A tryptophan in a helical stretch, with a glutamate close by on either side, is the most distinctive residue of this site on the HipA N-terminal domain-containing protein from Coriobacteriia. The binder is an antibody Fv. Every structure and outcome described here reflects a computational view of the interface, and none comes from an experiment.

The target sequence is: MRQLDVYLGESLIGRIVENRKGGRFEYEQSIVGKLAGRPVLSMAFPAKVRPFGEAKTSAWFNGLLPEGNRRDEVCRSLGVLPYDWIGLLAEIGWECAGAVRVFEHAGG

The starting design is: VH: EVQLVESGGGLVKPGGSLRLSCAASGFTFSSYWMHWVRQTPEKRLEWVATINRYTNATYFPDSVKGRFTISRDNAKNSLYLQMNSLRAEDTAVYYCARLFVRPQPPGGDDMGVWGQGTTVTVSS VL: DIVMTQTPLSLSVTPGQPASISCKSSQRVELLLGRDGLNWYLQKPGQSPQLLIYYASNRASGVPDRFSGSGSGTDFTLKISRVEAEDVGVYYCMQGNYTSFTFGGGTKVEIK

Here is the predicted structure of the unmutated complex.
């Protein structure tokens, strides 16, 4: 099961945790403790304890990734299936534009 | 500490075969794309093989495509290069390496790594 | 096929003086999201290559501040602000994406 770390600038704000329900974003407890109810990742992602649903998570994070023909080219180069947005983020999430960057969780 | 140690180099005749090994330690081997790079007697560096971490898909330059194969055994933390139909121009020091370096998140220190190399000499 | 051209082929530098090495590519050296996939390596005498600069301008961990990388697209430069005795060796640029890599021919740096 895969896990990704989500940074806003230099701060770890949360993680994407893959389970049988898919990949779901959840905030770090310290973020929720300080900012409960406030938008941190985006206006649609207020700080809360429960993980966000897979559909909402995947829709937002796919917005950081290439689309259409460019996505197909990138995925062929990397050997990643085009619909595997978690796998694609694990490879190129560090390159993402803007303040949000995504890294594969160091499992040891 | 992250280490890569190559072995299996030696003297071989043209047309012969040789298998190189690379023992990895200090990192989660299965999480990384792995590479072989060679250094010719003229000190030129040439990439010779890549294996990805997802599907074990492999990539080669035209100079070795069809003659070399790359493989990995994640259970043994080992990378291999099978070299067939060897030519004099394959004479080089062969390095096991992690060539593609993704920036670490804050607090990480996992950077690109090269082994010490193993010498292959192809000569009559 | 991308060709990487390094100049000069060798440098002989007085200790404490600056050094500059050029790396030019025949095509743009872009990663998948547009970052420059250009690294610099130093091979000290008797050693394997070691990473100095990644993605044009980022110093690898433990690399002194006197090393800096710059450039974009097809033209890249490595600068050493004050060459020290420990900086001798051969410097290589490398372009790479995830699946294909090309090295420059190398630049030998010596102390006068």
């Amino acid at each position: 099961m895969r896990q990704l770390d989500v940074y806003l600038g230099e701060s770890l704000i949360g993680r994407i945790v893959e389970n049988r329900k898919g990949g779901r974003f959840e905030y770090e407890q310290s973020i929720v403790g300080k900012l409960a109810g406030r938008p941190v990742l985006s206006m649609a992602f207020p700080a809360k304890v429960r993980p966000f649903g897979e559909a909402k998570t995947s829709a937002w994070f796919n917005g950081l990734l290439p689309e259409g023909n460019r996505r197909d080219e990138v995925c062929r180069s990397l050997g990643v299936l085009p619909y595997d947005w978690i796998g694609l983020l694990a490879e190129i999430g560090w390159e993402c534009a803007g303040a949000v960057r995504v890294f594969e969780h160091a499992g040891g | 500490e992250v280490q890569l140690v190559e072995s299996g180099g030696g003297l071989v005749k043209p047309g012969g075969s040789l298998r190189l090994s690379c023992a990895a330690s200090g990192f989660t081997f299965s999480s990384y794309w792995m590479h072989w790079v060679r250094q010719t007697p003229e000190k030129r560096l040439e990439w010779v093989a890549t294996i990805n971490r997802y599907t074990n898909a492999t990539y080669f330059p035209d100079s070795v495509k069809g003659r070399f194969t790359i493989s990995r055994d994640n259970a043994k933390n080992s990378l291999y290069l099978q070299m067939n139909s060897l030519r004099a121009e394959d004479t080089a020091v062969y390095y096991c390496a992690r060539l593609f370096v993704r920036p670490q998140p804050p607090g990480g220190d996992d950077m690109g790594v090269w082994g010490q190399g193993t010498t292959v000499t192809v000569s009559s | 096929d991308i060709v990487m051209t390094q100049t000069p082929l060798s440098l002989s530098v007085t200790p404490g003086q600056p050094a500059s090495i050029s790396c030019k590519s025949s095509q743009r050296v872009e990663l998948l999201l547009g970052r420059d996939g250009l690294n610099w390596y130093l091979q000290k005498p008797g050693q394997s290559p070691q990473l100095l600069i990644y993605y044009a301008s980022n110093r690898a961990s433990g690399v002194p501040d006197r090393f800096s990388g710059s450039g974009s697209g097809t033209d890249f430069t490595l600068k050493i602000s004050r060459v020290e005795a420990e900086d001798v060796g051969v410097y290589y640029c490398m372009q790479g994406n995830y699946t294909s890599f090309t090295f420059g021919g190398g630049t030998k740096v010596e102390i006068k």

Numbering is sequential along each chain. Binder residues carry H: or L: for the heavy or light chain, and target residues have no prefix. At the start, H:R102, H:P103, L:L31, L:R35 and L:Y55 surround W94. H:W33, H:R53 and H:Y54 engage E91, while CDR-L1 runs past R70, V74, I92 and E95. Each mutant is built on and compared with the baseline, the best design so far, and its swaps are kept only if the prediction improves.

For H:T55Y+H:Y59W, predicted affinity stays about level with the baseline. In CDR-H2, the tryptophan rests against L78, which the tyrosine only grazed, while position 55 loses its faint contact with G79. The added bulk brings no evident benefit.

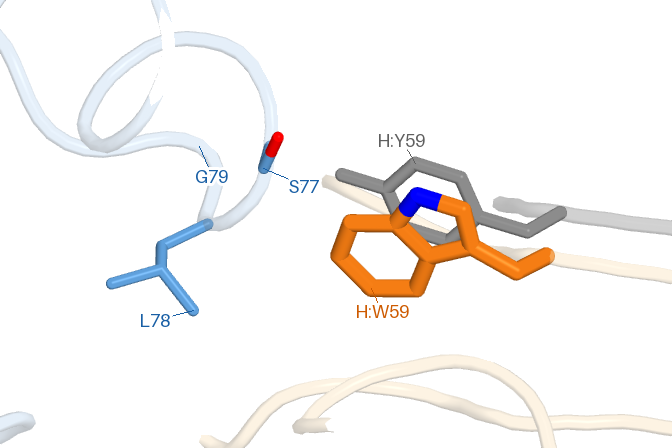
H:Y59W beside target S77, L78 and G79, with the old side chain gray, the new one orange and target residues blue. In every panel, a dashed line is a polar contact in that particular model; the discussion ignores those that don't recur across predictions.

Relative to the baseline, H:P103E+L:R35K makes an equivalent binder in the model. H:E103 keeps the proline's contact with W94 and adds a salt bridge to R101. L:K35 still lies against W94 and E95, without the arginine's closeness to the like-charged R101. These contacts look favorable and do not explain the lack of gain.

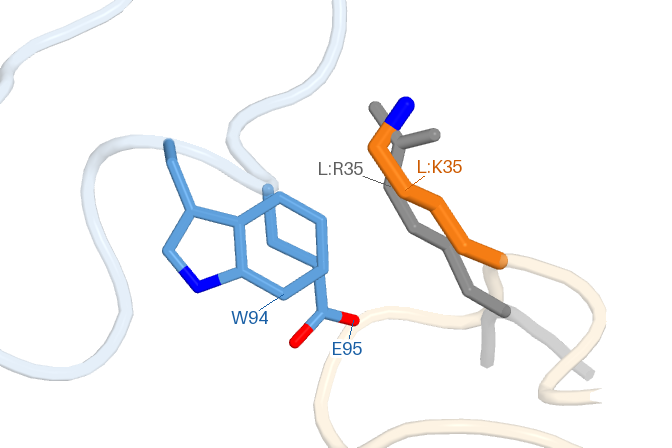
L:R35K with target W94 and E95.

Against the target, the H:Q104R+L:L32P form is predicted to perform better, and it becomes the baseline. The CDR-H3 arginine only brushes F103, E104 and A106. The CDR-L1 proline trades L78 for I92, and the backbones of L:G34 and L:R35 gain hydrogen bonds to E95. A better-seated loop or the added positive charge could be responsible.

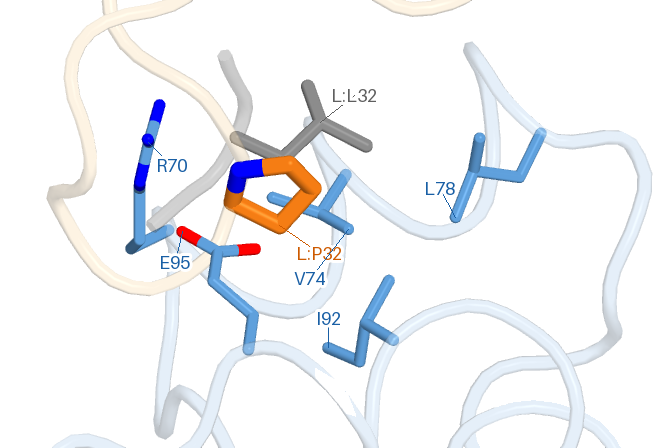
L:L32P among target R70, V74, L78, I92 and E95.

H:N52M+H:P105L+L:L31A probably binds about as well as this baseline, by prediction. Methionine replaces a hydrogen bond to the L78 backbone with packing against L78 and G79. H:L105 loosens contact with Y7 and F103, and L:A31 leaves W94. A new salt bridge from H:R104 to E104 may offset these losses.

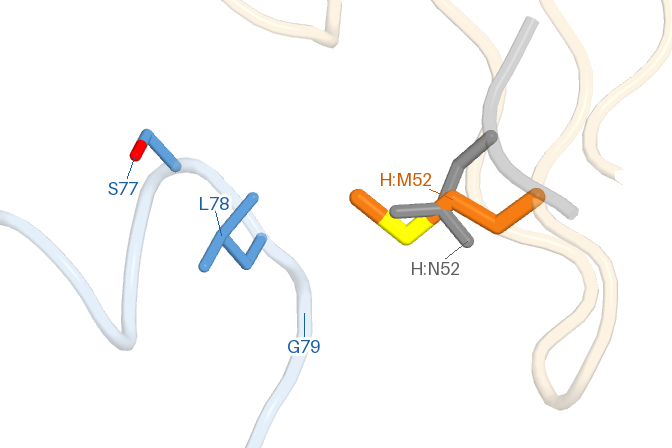
H:N52M next to target S77, L78 and G79.

With L:L31E+L:L33F, computed affinity falls below the baseline. The glutamate gives up packing against W94 and brings negative charge to an acidic neighborhood. The phenylalanine loses the leucine's contacts with L65 and C96. Backbone hydrogen bonds from light-chain positions 33 to 35 to E95 disappear, and a new salt bridge from L:R35 to E95 apparently cannot replace them.

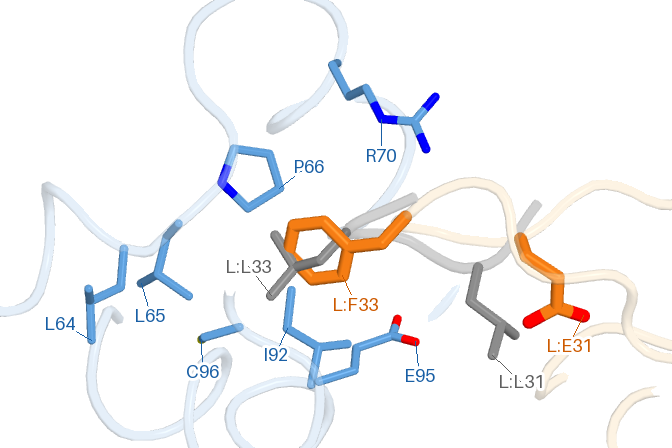
L:L31E and L:L33F with target L65, P66, R70, I92, E95 and C96.

Relative to the baseline, H:R102L+L:P32N gives a poorer predicted binder. Leucine still covers W94 but cannot keep the arginine's salt bridge to E104. The asparagine bonds to E95, yet the backbone bond from this position to R70 is lost, as are those from L:G34 and L:R35 to E95. Either swap could carry the cost.

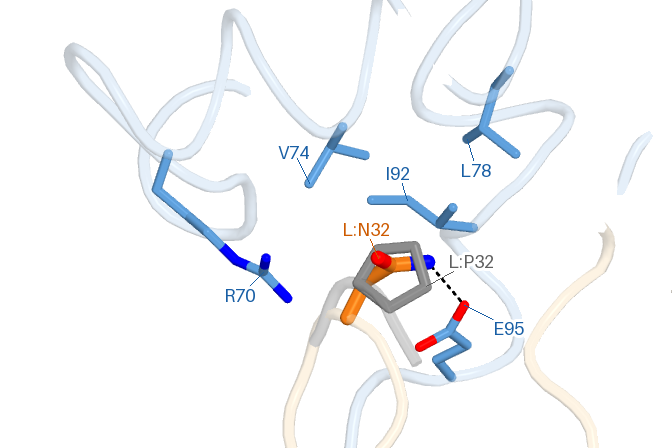
L:P32N near target R70, V74, I92 and E95.

The H:N52F+H:T55Q+L:T99Y form performs worse than the baseline in the model. H:F52 lies against L78 instead of bonding to its backbone, H:Q55 finds no stable partner, and L:Y99 gains a hydrogen bond and packing at S77. H:Y54 also loses its hold on E91. The neutral mutant containing H:N52M has the same losses, so they alone do not explain the decline.

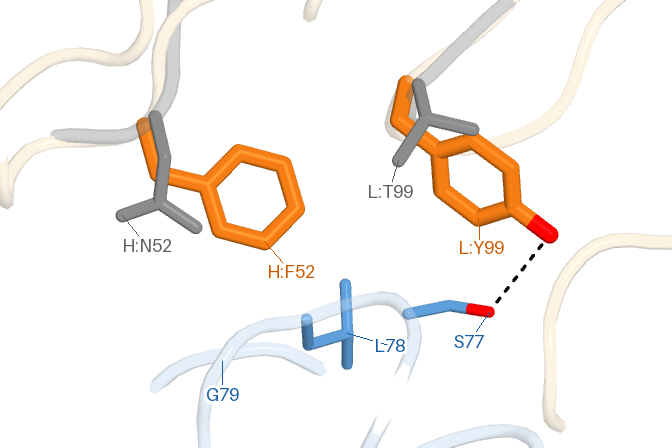
H:N52F and L:T99Y around target S77, L78 and G79.

H:P103A+L:R35Y is expected to bind less well than the baseline. Alanine only skims W94, where proline sat firmly. The tyrosine stays on E95 but lacks the arginine's contact with W94 and its bond to the C96 backbone. Both swaps uncover the tryptophan, a plausible source of the loss.

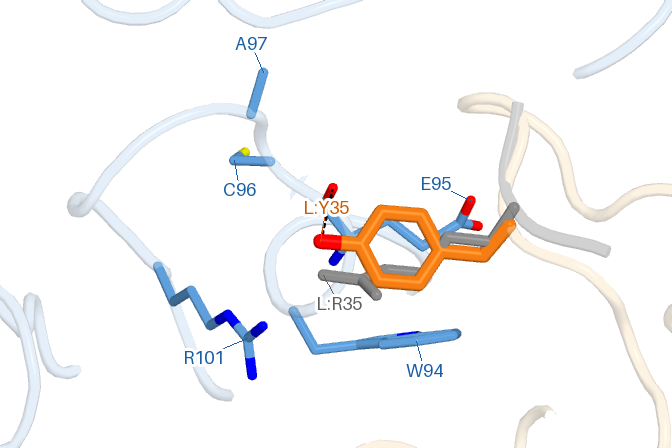
L:R35Y with target W94, E95, C96 and R101.

For H:R53S+H:R102L, predicted affinity is diminished against the baseline. Serine forfeits the salt bridges from H:R53 to E91 and E104, and leucine forfeits that from H:R102 to E104. The leucine does meet W94 and F103, but nonpolar contact seems a poor substitute for charge pairing here.

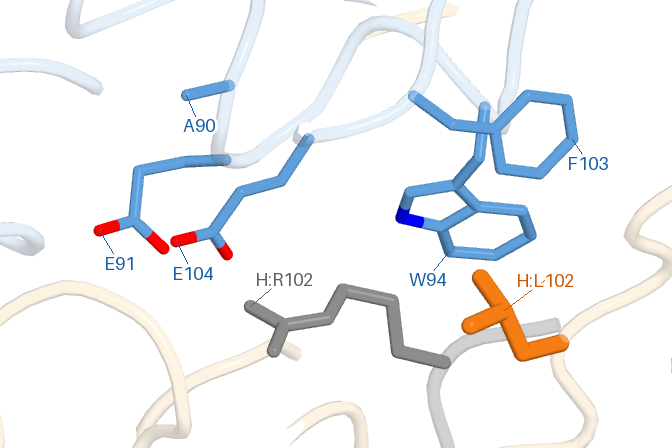
H:R102L among target E91, W94, F103 and E104.

H:S31R+H:A57K makes the Fv a better predicted binder, and both swaps enter the baseline. Neither original residue has a lasting contact. H:R31 in CDR-H1 now hydrogen-bonds to the H105 backbone, and H:K57 in CDR-H2 to the R76 backbone. These long donors appear to extend the rim of the interface without disturbing its center.

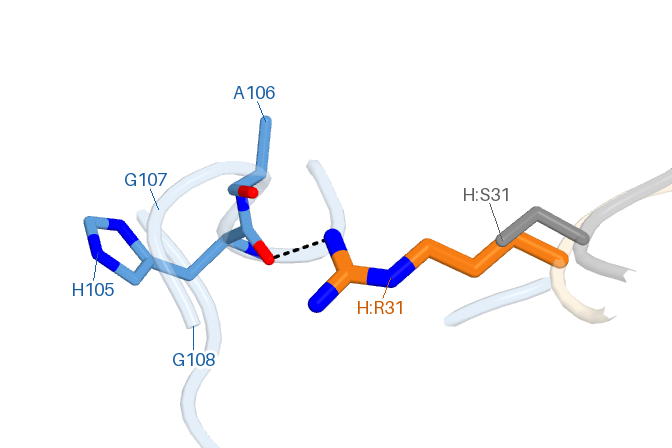
H:S31R beside target H105, A106 and G107.

Against the target, the H:Y54R+H:F100L form is computed to outperform the baseline and replaces it. Tyrosine lay against V80 and E91 and hydrogen-bonded to the latter, whereas arginine forms a salt bridge with E91. That pairing is an attractive explanation. Position 100 has no stable target contact before or after, although an indirect effect remains possible.

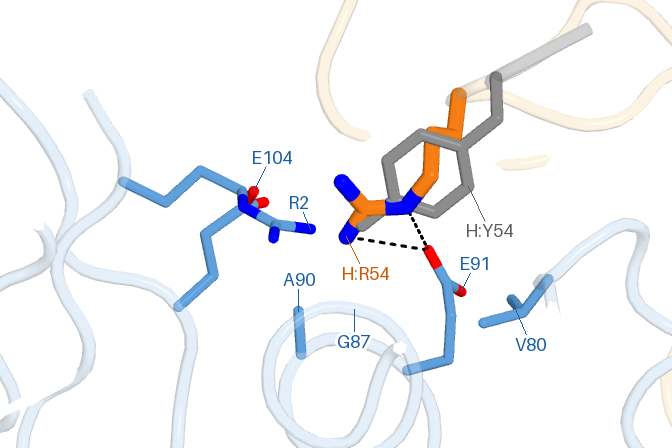
H:Y54R with target V80, G87, E91 and E104.

L:E30W+L:R35H probably binds worse than the baseline, according to the model. Position 30 remains at the fringe of R70. Histidine keeps hydrogen bonds to E95 but, like tyrosine earlier, loses W94 and the C96 backbone, which suggests that this position needs a long, flexible side chain. L:P32 also loses its backbone bond to R70.

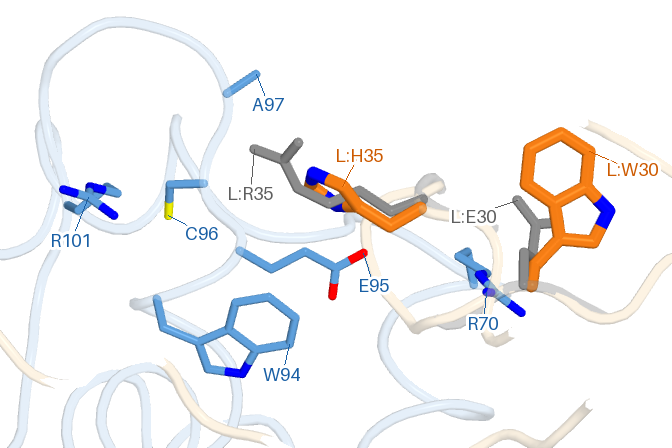
L:E30W and L:R35H with target R70, W94, E95 and C96.

With L:G34H+L:Y98M, modelled affinity is roughly retained, and the baseline stands. Histidine preserves the glycine's bond to E95, which is made by the main chain. In CDR-L3, methionine keeps the packing against L78 and I92 while dropping the tyrosine's hydrogen bonds to W94 and the E91 backbone. The packing may therefore matter more.

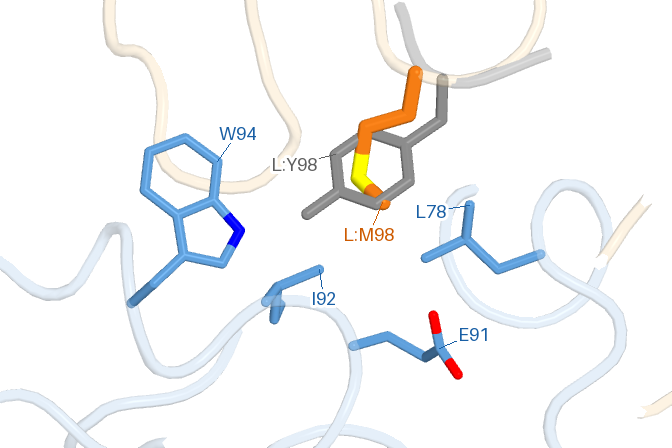
L:Y98M among target L78, E91, I92 and W94.

H:V101I+H:G107P+L:P32L yields a better predicted binder than the baseline and is carried forward. The restored leucine trades V74 and I92 for L78, keeps its backbone bond to R70 and adds one to E95, while L:R35 loses its own backbone bond there. H:N56 and H:K57 gain contacts with G79. H:I101 only grazes W94, as valine did, and H:P107 has no lasting contact, though both might shape CDR-H3. Since opposite swaps at L:32 each appear in an improved mutant, neither residue is shown to be superior.

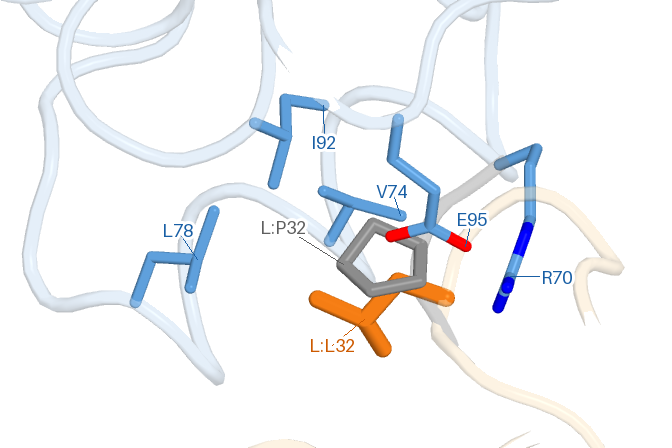
L:P32L near target R70, V74, L78, I92 and E95.

The H:R104D+L:L31F+L:T99S form is predicted to perform far worse than the baseline. By this stage H:R104 makes a salt bridge with D5, bonds to the E104 backbone and lies against F103 and A106. Aspartate retains only a glancing contact with F103. The light-chain positions keep much the same contacts, so charge reversal beside acidic residues is the likeliest cause, although it is not tested alone.

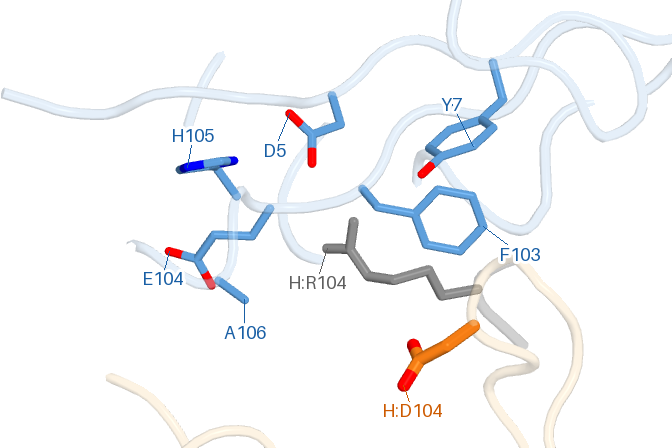
H:R104D with target D5, F103, E104 and A106.

The best design overall carries H:S31R+H:Y54R+H:A57K+H:F100L+H:V101I+H:Q104R+H:G107P, with the light chain back at its starting sequence. It is predicted to bind far better than the starting design, through a confidently modelled interface.

Its sequence is: VH: EVQLVESGGGLVKPGGSLRLSCAASGFTFSRYWMHWVRQTPEKRLEWVATINRRTNKTYFPDSVKGRFTISRDNAKNSLYLQMNSLRAEDTAVYYCARLLIRPRPPPGDDMGVWGQGTTVTVSS VL: DIVMTQTPLSLSVTPGQPASISCKSSQRVELLLGRDGLNWYLQKPGQSPQLLIYYASNRASGVPDRFSGSGSGTDFTLKISRVEAEDVGVYYCMQGNYTSFTFGGGTKVEIK

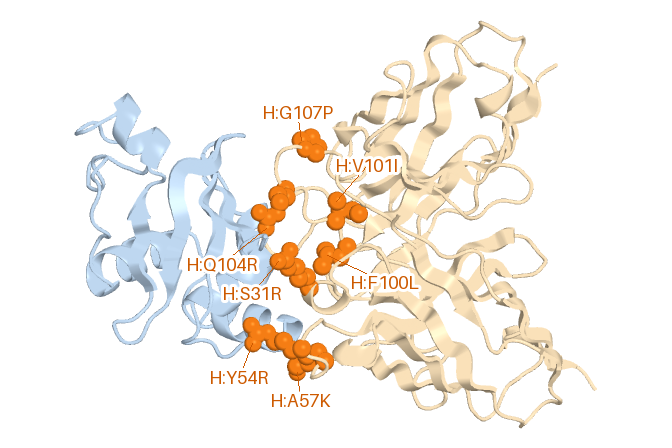
The final complex, with the target pale blue, the binder pale orange and side chains that differ from the start as orange spheres.

The predictions favor a binder that encloses W94 and meets the target's acidic residues with positive charge. Arginines suit H:53, H:54 and H:102 around E91 and E104, and H:104 beside D5, while long basic side chains at H:31 and H:57 reach backbone at the rim. H:P103, L:L31, L:Y55 and a long side chain at L:35, arginine or lysine, cover the tryptophan. The CDR-L1 backbone holds E95, with L:L33 against P66 and I92, and L:98 supplies nonpolar contact with L78 and I92. Because the swaps come in groups, these assignments remain inferences. The predictions disfavor removing or reversing the heavy-chain interface charges, placing rings at L:35, and loosening CDR-L1 from E95, and they show no reward for extra aromatic bulk around S77 to G79.